# Designing a minibinder for a Clonostachys cupin protein

The target is the (S)-ureidoglycine aminohydrolase cupin domain-containing protein from Clonostachys.

Target sequence: MPIEYKQGGFANQSAELPQVAPNVRAFMKDSLSSRSKVPLTAGYFRLEKDKKQSIVYEFDEVKCFIEGECTISDEVGTKVTVHAGDIVLFNNGTTATFQCESDSSALAFYCVQRSRM

Starting binder sequence: FNEGEIKSDEELLKIFKDYLEFAEEVKKKYGKNAQNRRLALETLKRVYRRNKDKISEETRKELRKYIEKVAQ

Folding the sequences together gives this model.
Amino acid sequence: MPIEYKQGGFANQSAELPQVAPNVRAFMKDSLSSRSKVPLTAGYFRLEKDKKQSIVYEFDEVKCFIEGECTISDEVGTKVTVHAGDIVLFNNGTTATFQCESDSSALAFYCVQRSRM
Amino acid sequence: FNEGEIKSDEELLKIFKDYLEFAEEVKKKYGKNAQNRRLALETLKRVYRRNKDKISEETRKELRKYIEKVAQ
């Protein structure tokens, strides 16, 4: 199909974001993927206040933060605090460490260069 | 935890146990092909690969037994 549509975005589906691992307050689900050999996959990611969480990126990914506040650092010492509207690029090979800074959760849209899982 | 810096054999065994229990719970609730099940199992594969040379043969044997069980 030329256009593929998902109604509701995070508002209609965010409560159903599955936890990514045991004992980790991080939640995500792929929503749409293109059908090319090097596809884009879009989805939503929610992080609640918890201990620091590290992610090893095996694909290029962009996150756009929608709600909340999160501190993100990388293996070379970069550290930023992101808020709604901020965009972060995670290059393939990055180890990023996330910390939700407040009692509220942080929510982001993501687009990643991989097939839908 | 840091996937490349497991502090002890006991830590790795606990991570495997926790992740495999999680994967089984997800399978029951969402099915064998659920994304978060695949993510958890891929994490275990990566963690094993990065740490297998740092752990005892007894621990490697126990972890292989877990991996075989999941493959069934």

All structures here are predicted, and every outcome is computed from the modelled interface rather than measured.

1. We begin with R46→K in the binder's second helix, where the arginine forms a salt bridge with target E58. The variant's predicted interaction gains strength over the starting design, so K46 is carried forward. The lysine rests against E58 and hydrogen-bonds to the backbone of target V56. Binder N2 and E3 also settle against target S54, with E3 pairing backbone to backbone. The benefit may come from this closer fit along the target strand.

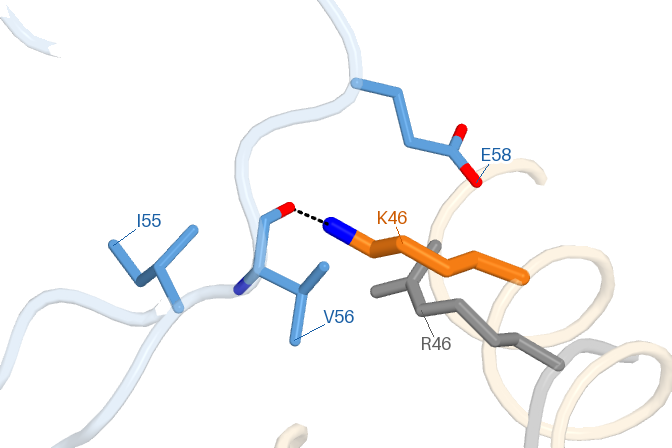
R46→K beside target I55, V56 and E58, with the old side chain in gray, the new one in orange and target residues in blue. Throughout, dashed lines are the polar contacts of just the one model drawn; the description keeps to bonds found in a majority of the models.

2. E3→R changes the binder's N-terminal loop, where the glutamate lies along target S54, I55 and V56 and hydrogen-bonds to the backbone of S54 and V56. The predicted effect is that binding gets weaker than in the best design so far. R3 only grazes target P22 and V24, binder F1 moves onto target V20, F45 and I55, and binder K46 loses its hydrogen bond. The longer, oppositely charged side chain seems to dislodge the loop.

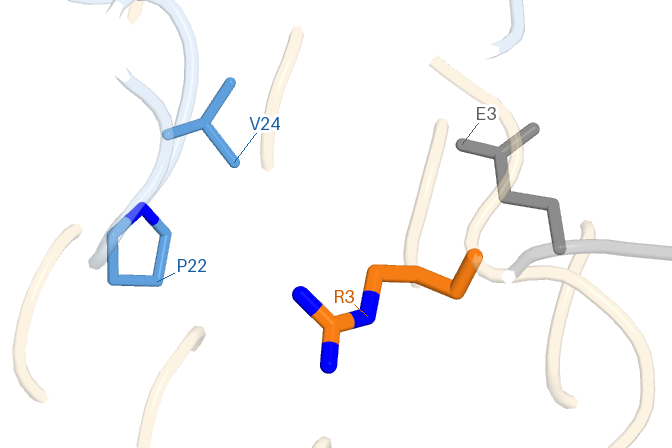
E3→R near target P22 and V24, with the old binder superimposed on the new pose.

3. E3→K, L39→N and R50→E come together. Binder E3 holds the target strand, while in the second helix L39 touches target V20 and M28, and R50 leans on target V56. Against the best design so far, the trio is predicted to lose heavily on binding. No reliable bound arrangement emerges. Two charge reversals and the loss of a hydrophobic side chain are all plausible causes.

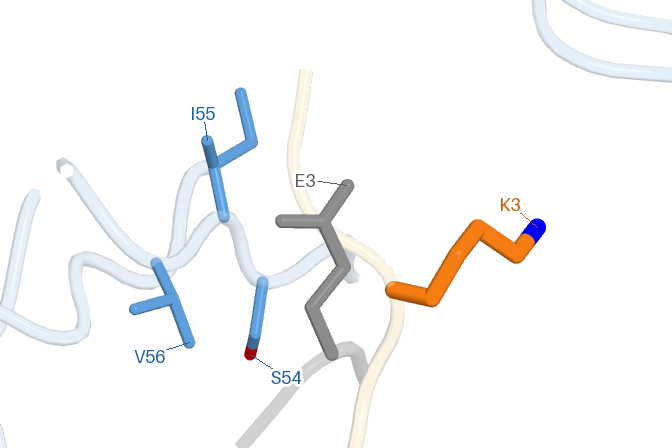
E3→K with target S54, I55 and V56, the variant superimposed on the earlier design's pose.

4. R49→N replaces a second-helix arginine that forms a salt bridge with target E58. With this substitution, predicted binding appears diminished. N49 makes no lasting contact, and binder E3 loses its hold on target S54 and I55. A short, neutral amide probably cannot replace the reach and charge that tie this part of the helix to the target.

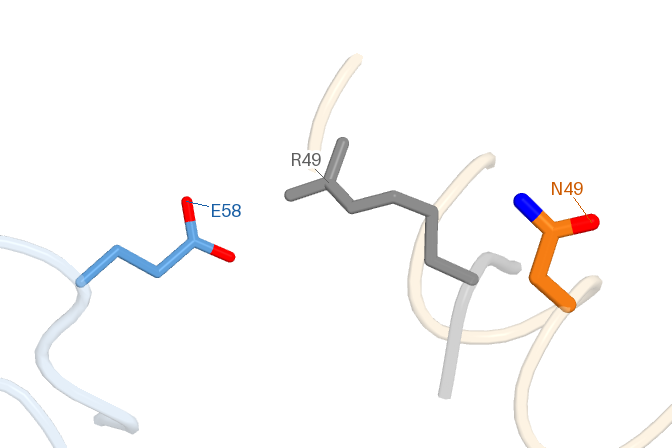
R49→N and target E58.

5. This step combines E3→D in the strand-binding loop, F22→L in the first helix and R38→K in the second. Binder F22 covers target V20, A21 and P22, and binder R38 hydrogen-bonds to the backbone of target M117. The modelled interaction loses a great deal of strength against the best design so far. D3 leaves the target and K38 scarcely reaches M117, though L22 still meets target Q19, A21 and P22. I suspect the loss at position 3, but the three effects are not separated.

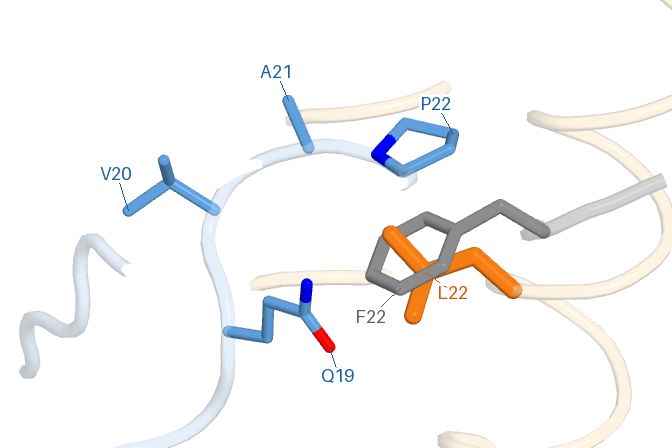
F22→L beside target Q19, V20, A21 and P22.

6. N36→Q lengthens a second-helix amide that touches target P18 and hydrogen-bonds to the backbone of target Q19. Binding is expected to get neither stronger nor weaker, so N36 stays. Q36 gives up the hydrogen bond and lies against target P18 and V20, perhaps an even trade.

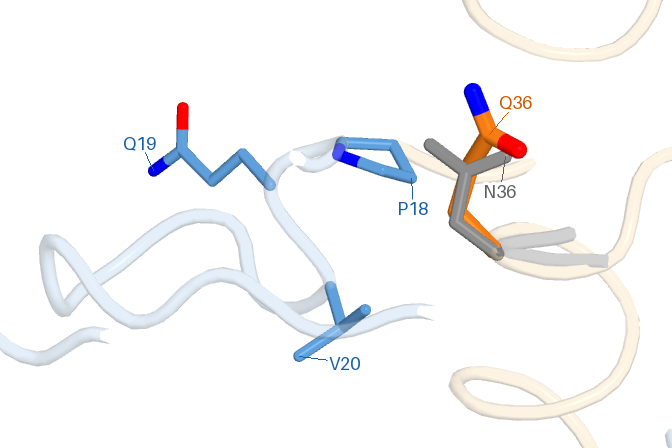
N36→Q beside target P18, Q19 and V20.

7. F1→L, N2→H and E3→R rewrite the binder's N-terminus. F1 only brushes target Q53 and S54, whereas N2 and E3 both hydrogen-bond to S54. This variant is predicted to lose to the best design so far by a wide margin. L1 finds target V20 and I55, but H2 and R3 have no steady partners. The new hydrophobic contact apparently cannot make up for the lost hydrogen bonds.

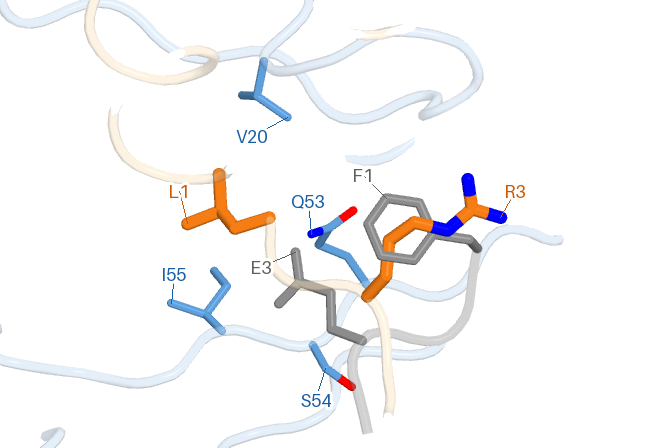
E3→R and F1→L with target V20, Q53, S54 and I55, the old binder superimposed on the new pose.

8. Next are E3→V on the target strand, Y19→F and Q35→N. In the binder's first helix, Y19 sits on target A21 and P22. In the second, Q35 touches target K29, D30 and M117 and hydrogen-bonds to the D30 backbone. With these substitutions, predicted binding appears greatly diminished. The binder cannot be placed with confidence, so there are no contacts to tell us which change is responsible.

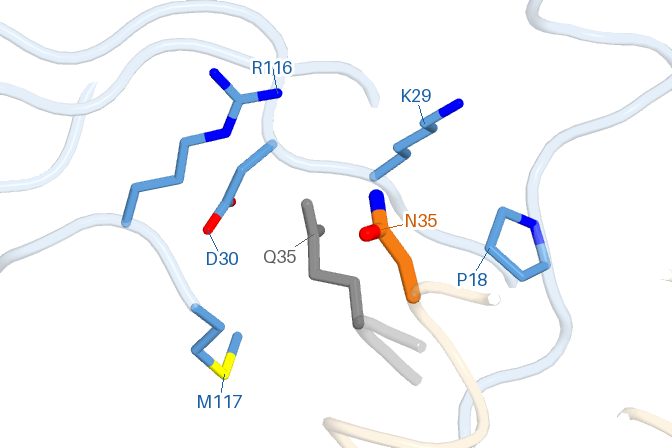
Q35→N with target P18, K29, D30, R116 and M117.

9. D18→E, Y19→F and R38→N alter both helices. Binder D18 grazes target P22, Y19 rests on target A21 and P22, and R38 bonds to the backbone of target M117. The predicted interaction gains strength over the best design so far, and all three are carried forward. F19 keeps the ring's contacts, E18 lightly touches target P22 and N23, and N38 loses the hydrogen bond. Binder F1 now pairs with the backbone of target S54, which may help, but the local contacts do not explain the gain or single out one substitution.

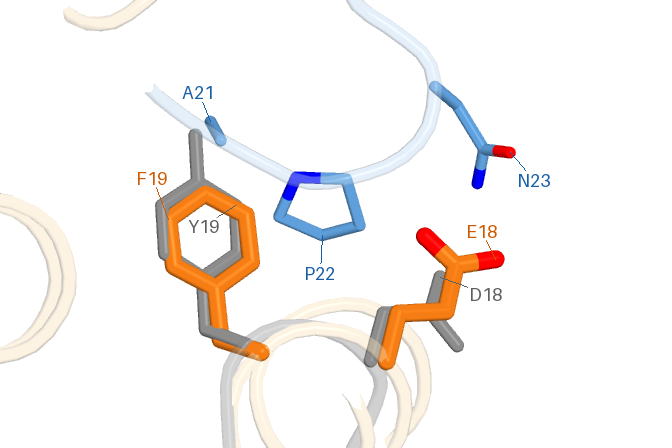
Y19→F and D18→E beside target A21, P22 and N23.

10. E3→R is tried on this updated design, whose glutamate still runs along target S54 to V56. The computed effect is that binding gets much weaker. R3 only skims S54, binder N2 stops nestling against it, and binder K46 loses its bond to the V56 backbone. As in step 2, arginine here seems to unsettle several contacts at once.

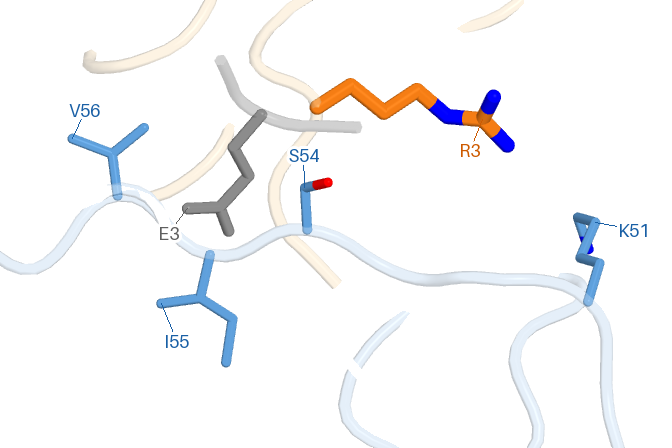
E3→R with target K51, S54, I55 and V56.

11. F1→Y, F22→Y and L39→I add two hydroxyls and shift a methyl group. Binder F1 pairs with target S54, F22 spans target Q19 to P22, and L39 touches target V20 and M28. Against the best design so far, the set is expected to lose badly on binding. I39 keeps both partners and Y22 bonds to the Q19 backbone, but binder N36 loses its own bond there. Both Y1 and E3 of the binder lose their pairing with S54, which may be the greater cost.

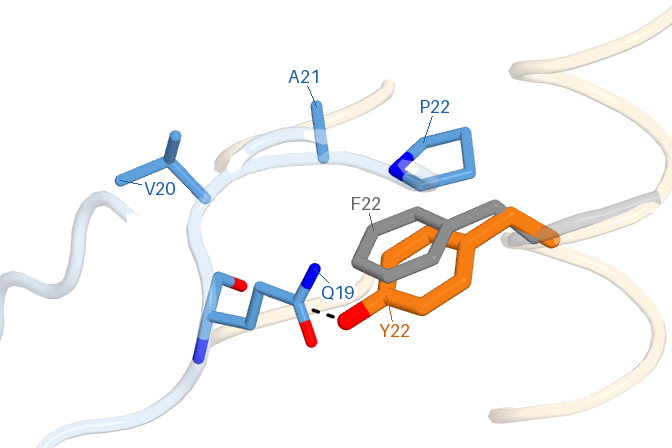
F22→Y beside target Q19, V20, A21 and P22.

12. E3→D, now alone, keeps the charge but shortens the side chain lying along target S54, I55 and V56. Modelled binding appears sharply diminished. D3 retains both hydrogen bonds and the I55 contact, but no longer fits snugly against S54 or V56. Glutamate's length therefore seems to matter, although the penalty is larger than these modest changes would suggest.

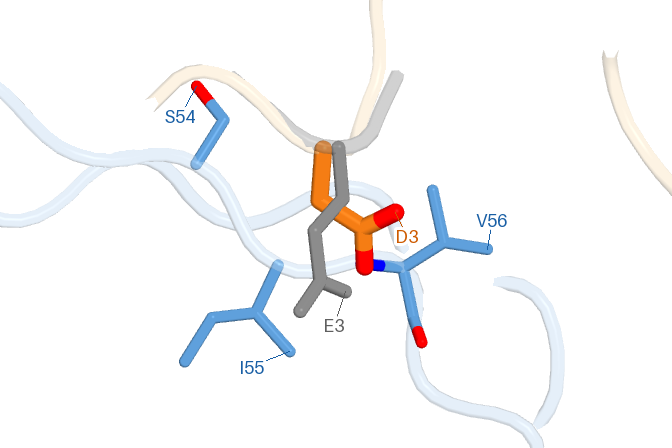
E3→D beside target S54, I55 and V56.

13. F1→M and L39→E change the terminal residue paired with target S54 and the leucine on target V20 and M28. The computed interaction roughly keeps the strength of the best design so far, and neither is adopted. M1 preserves the pairing and adds a backbone hydrogen bond to target Q53. E39 trades V20 for target M117, and binder E18 bonds to target N23. The two substitutions could each be neutral, or they could offset one another.

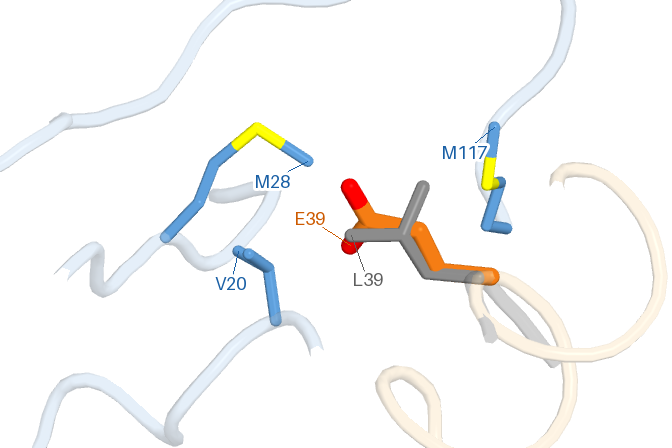
L39→E among target V20, M28 and M117.

14. F1→E puts an acid at the binder's N-terminus, where phenylalanine pairs through its backbone with target S54. Binding is expected to get far weaker. E1 has no stable contact, and binder E42 comes off target M117. Although the lost hydrogen bond belongs to the backbone, the side chain apparently influences whether it forms, perhaps because glutamate prefers solvent.

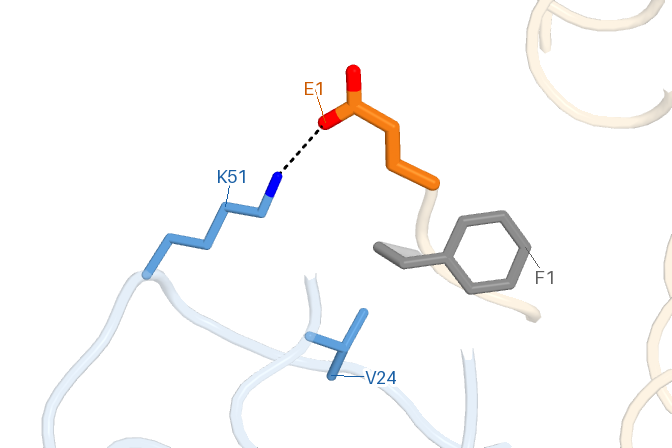
F1→E with target V24 and K51.

15. E3→Q, E18→I and R50→W each remove a charge. Binder E3 lines the target strand, E18 brushes target P22 and N23, and R50 leans on target V56. Against the best design so far, the combination is predicted to lose on binding. I18 settles on P22 and W50 stays on V56. Q3 keeps both hydrogen bonds but, like aspartate, no longer lies against V56, which is one possible cause among the three changes.

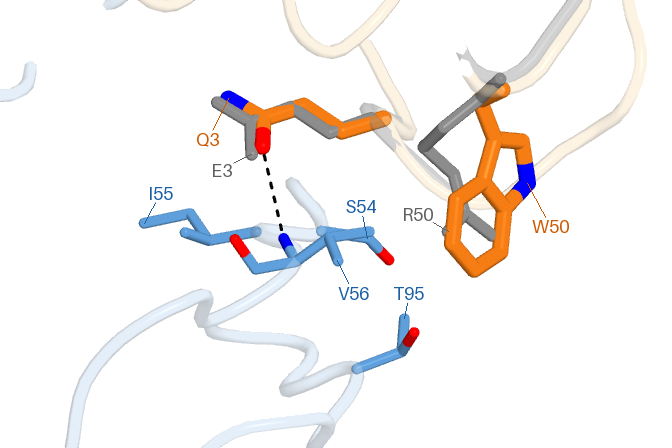
E3→Q and R50→W with target S54, I55, V56 and T95.

16. L39→F and A40→H enlarge two neighbours in the second helix. The leucine contacts target V20 and M28, and the alanine just reaches V20. In their presence, predicted binding appears diminished. F39 sits on target M28 and M117, while H40 only skirts target Q19 to A21. Binder F22 loses V20 and binder N36 loses its bond to Q19, so the added bulk may push this target loop away.

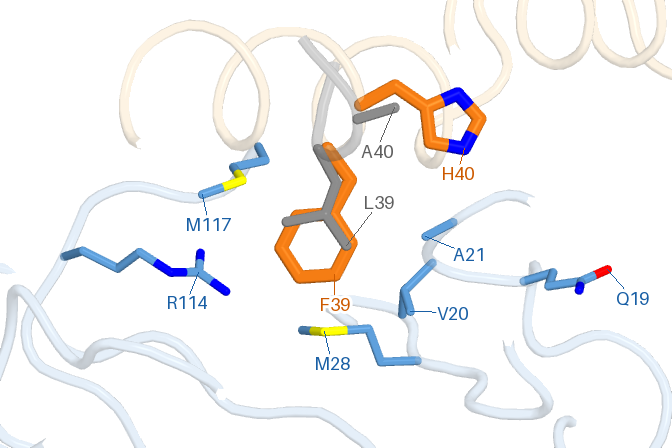
L39→F and A40→H with target Q19, V20, A21, M28, R114 and M117.

17. F1→M is now paired with K54→H. Binder F1 makes the backbone bond to target S54, while the binder's own K54 sits in a loop with no steady target contact. The predicted interaction gains strength over the best design so far, and both are kept. M1 maintains the backbone bond and H54 remains free of the target. The contacts do not explain the gain, and neither substitution is tested alone.

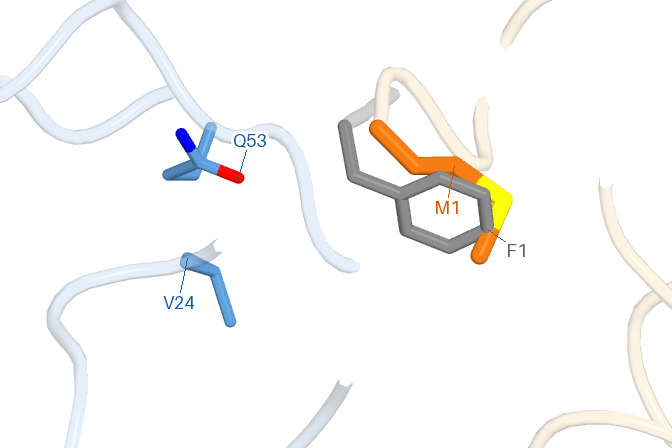
F1→M near target V24 and Q53.

18. G4→V adds a branched side chain to the binder's N-terminal loop, where glycine lightly touches target V56 and T95. The predicted effect is that binding gets weaker. V4 presses against both, but binder E3 no longer lies against V56 and binder N2 loses its hydrogen bond to target S54. Valine may crowd its neighbour or restrict a backbone shape that glycine allows.

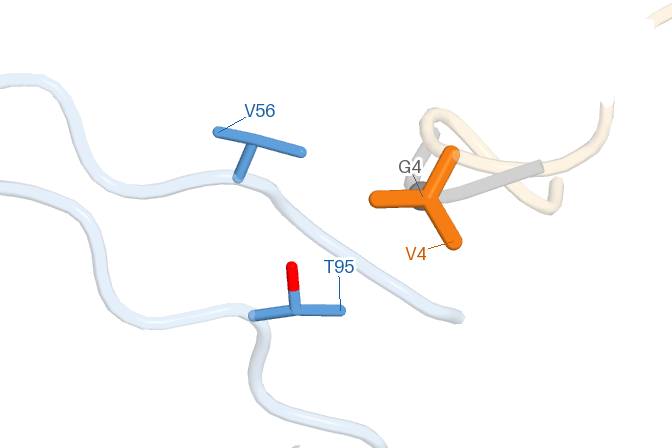
G4→V beside target V56 and T95.

The best design overall comes from step 17 and carries F1→M, D18→E, Y19→F, R38→N, R46→K and K54→H. Its interface is confidently modelled, and it is predicted to bind far better than the starting design.

Final binder sequence: MNEGEIKSDEELLKIFKEFLEFAEEVKKKYGKNAQNRNLALETLKKVYRRNKDHISEETRKELRKYIEKVAQ

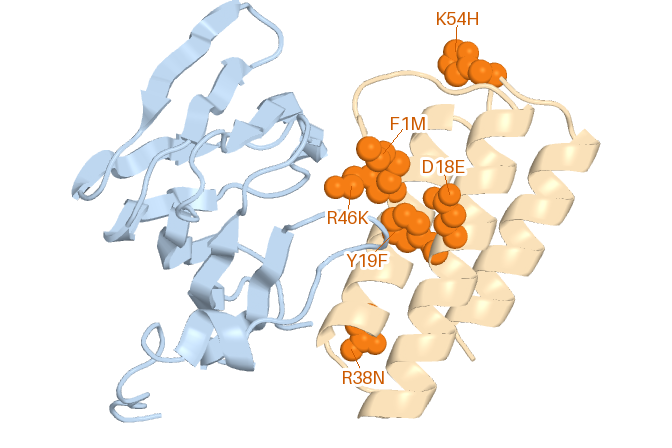
The final complex, with the target in pale blue, the binder in pale orange and side chains that differ from the start as orange spheres.

The predictions favor, above all, a binder whose N-terminus lies along the target strand from S54 to V56. Binder positions 1 and 3 pair with the S54 backbone, and N2 adds another hydrogen bond. Position 3 favors glutamate, since even aspartate is costly and every variant that replaces it fares worse. Methionine or phenylalanine suits position 1, and glycine suits position 4. Nearby, the models favor basic side chains on the binder, with K46 bonding to target V56, R49 forming the salt bridge to target E58 and R50 resting on V56.

The target loop from P18 to P22 is covered by the rings of binder F19 and F22 and an amide at binder position 36, either asparagine or glutamine. Binder L39 bridges target V20 and M28, Q35 bonds to the backbone of target D30, and Q35, N38 and E42 gather around target M117. Several of these positions are only varied in combination, so their preferences are less certain. The predictions argue against an acid at binder position 1, valine at 4, added bulk at 39 and 40 together, and losing the salt bridge at 49. New hydrophobic contacts do not appear to pay when they cost the binder its hold on the target strand.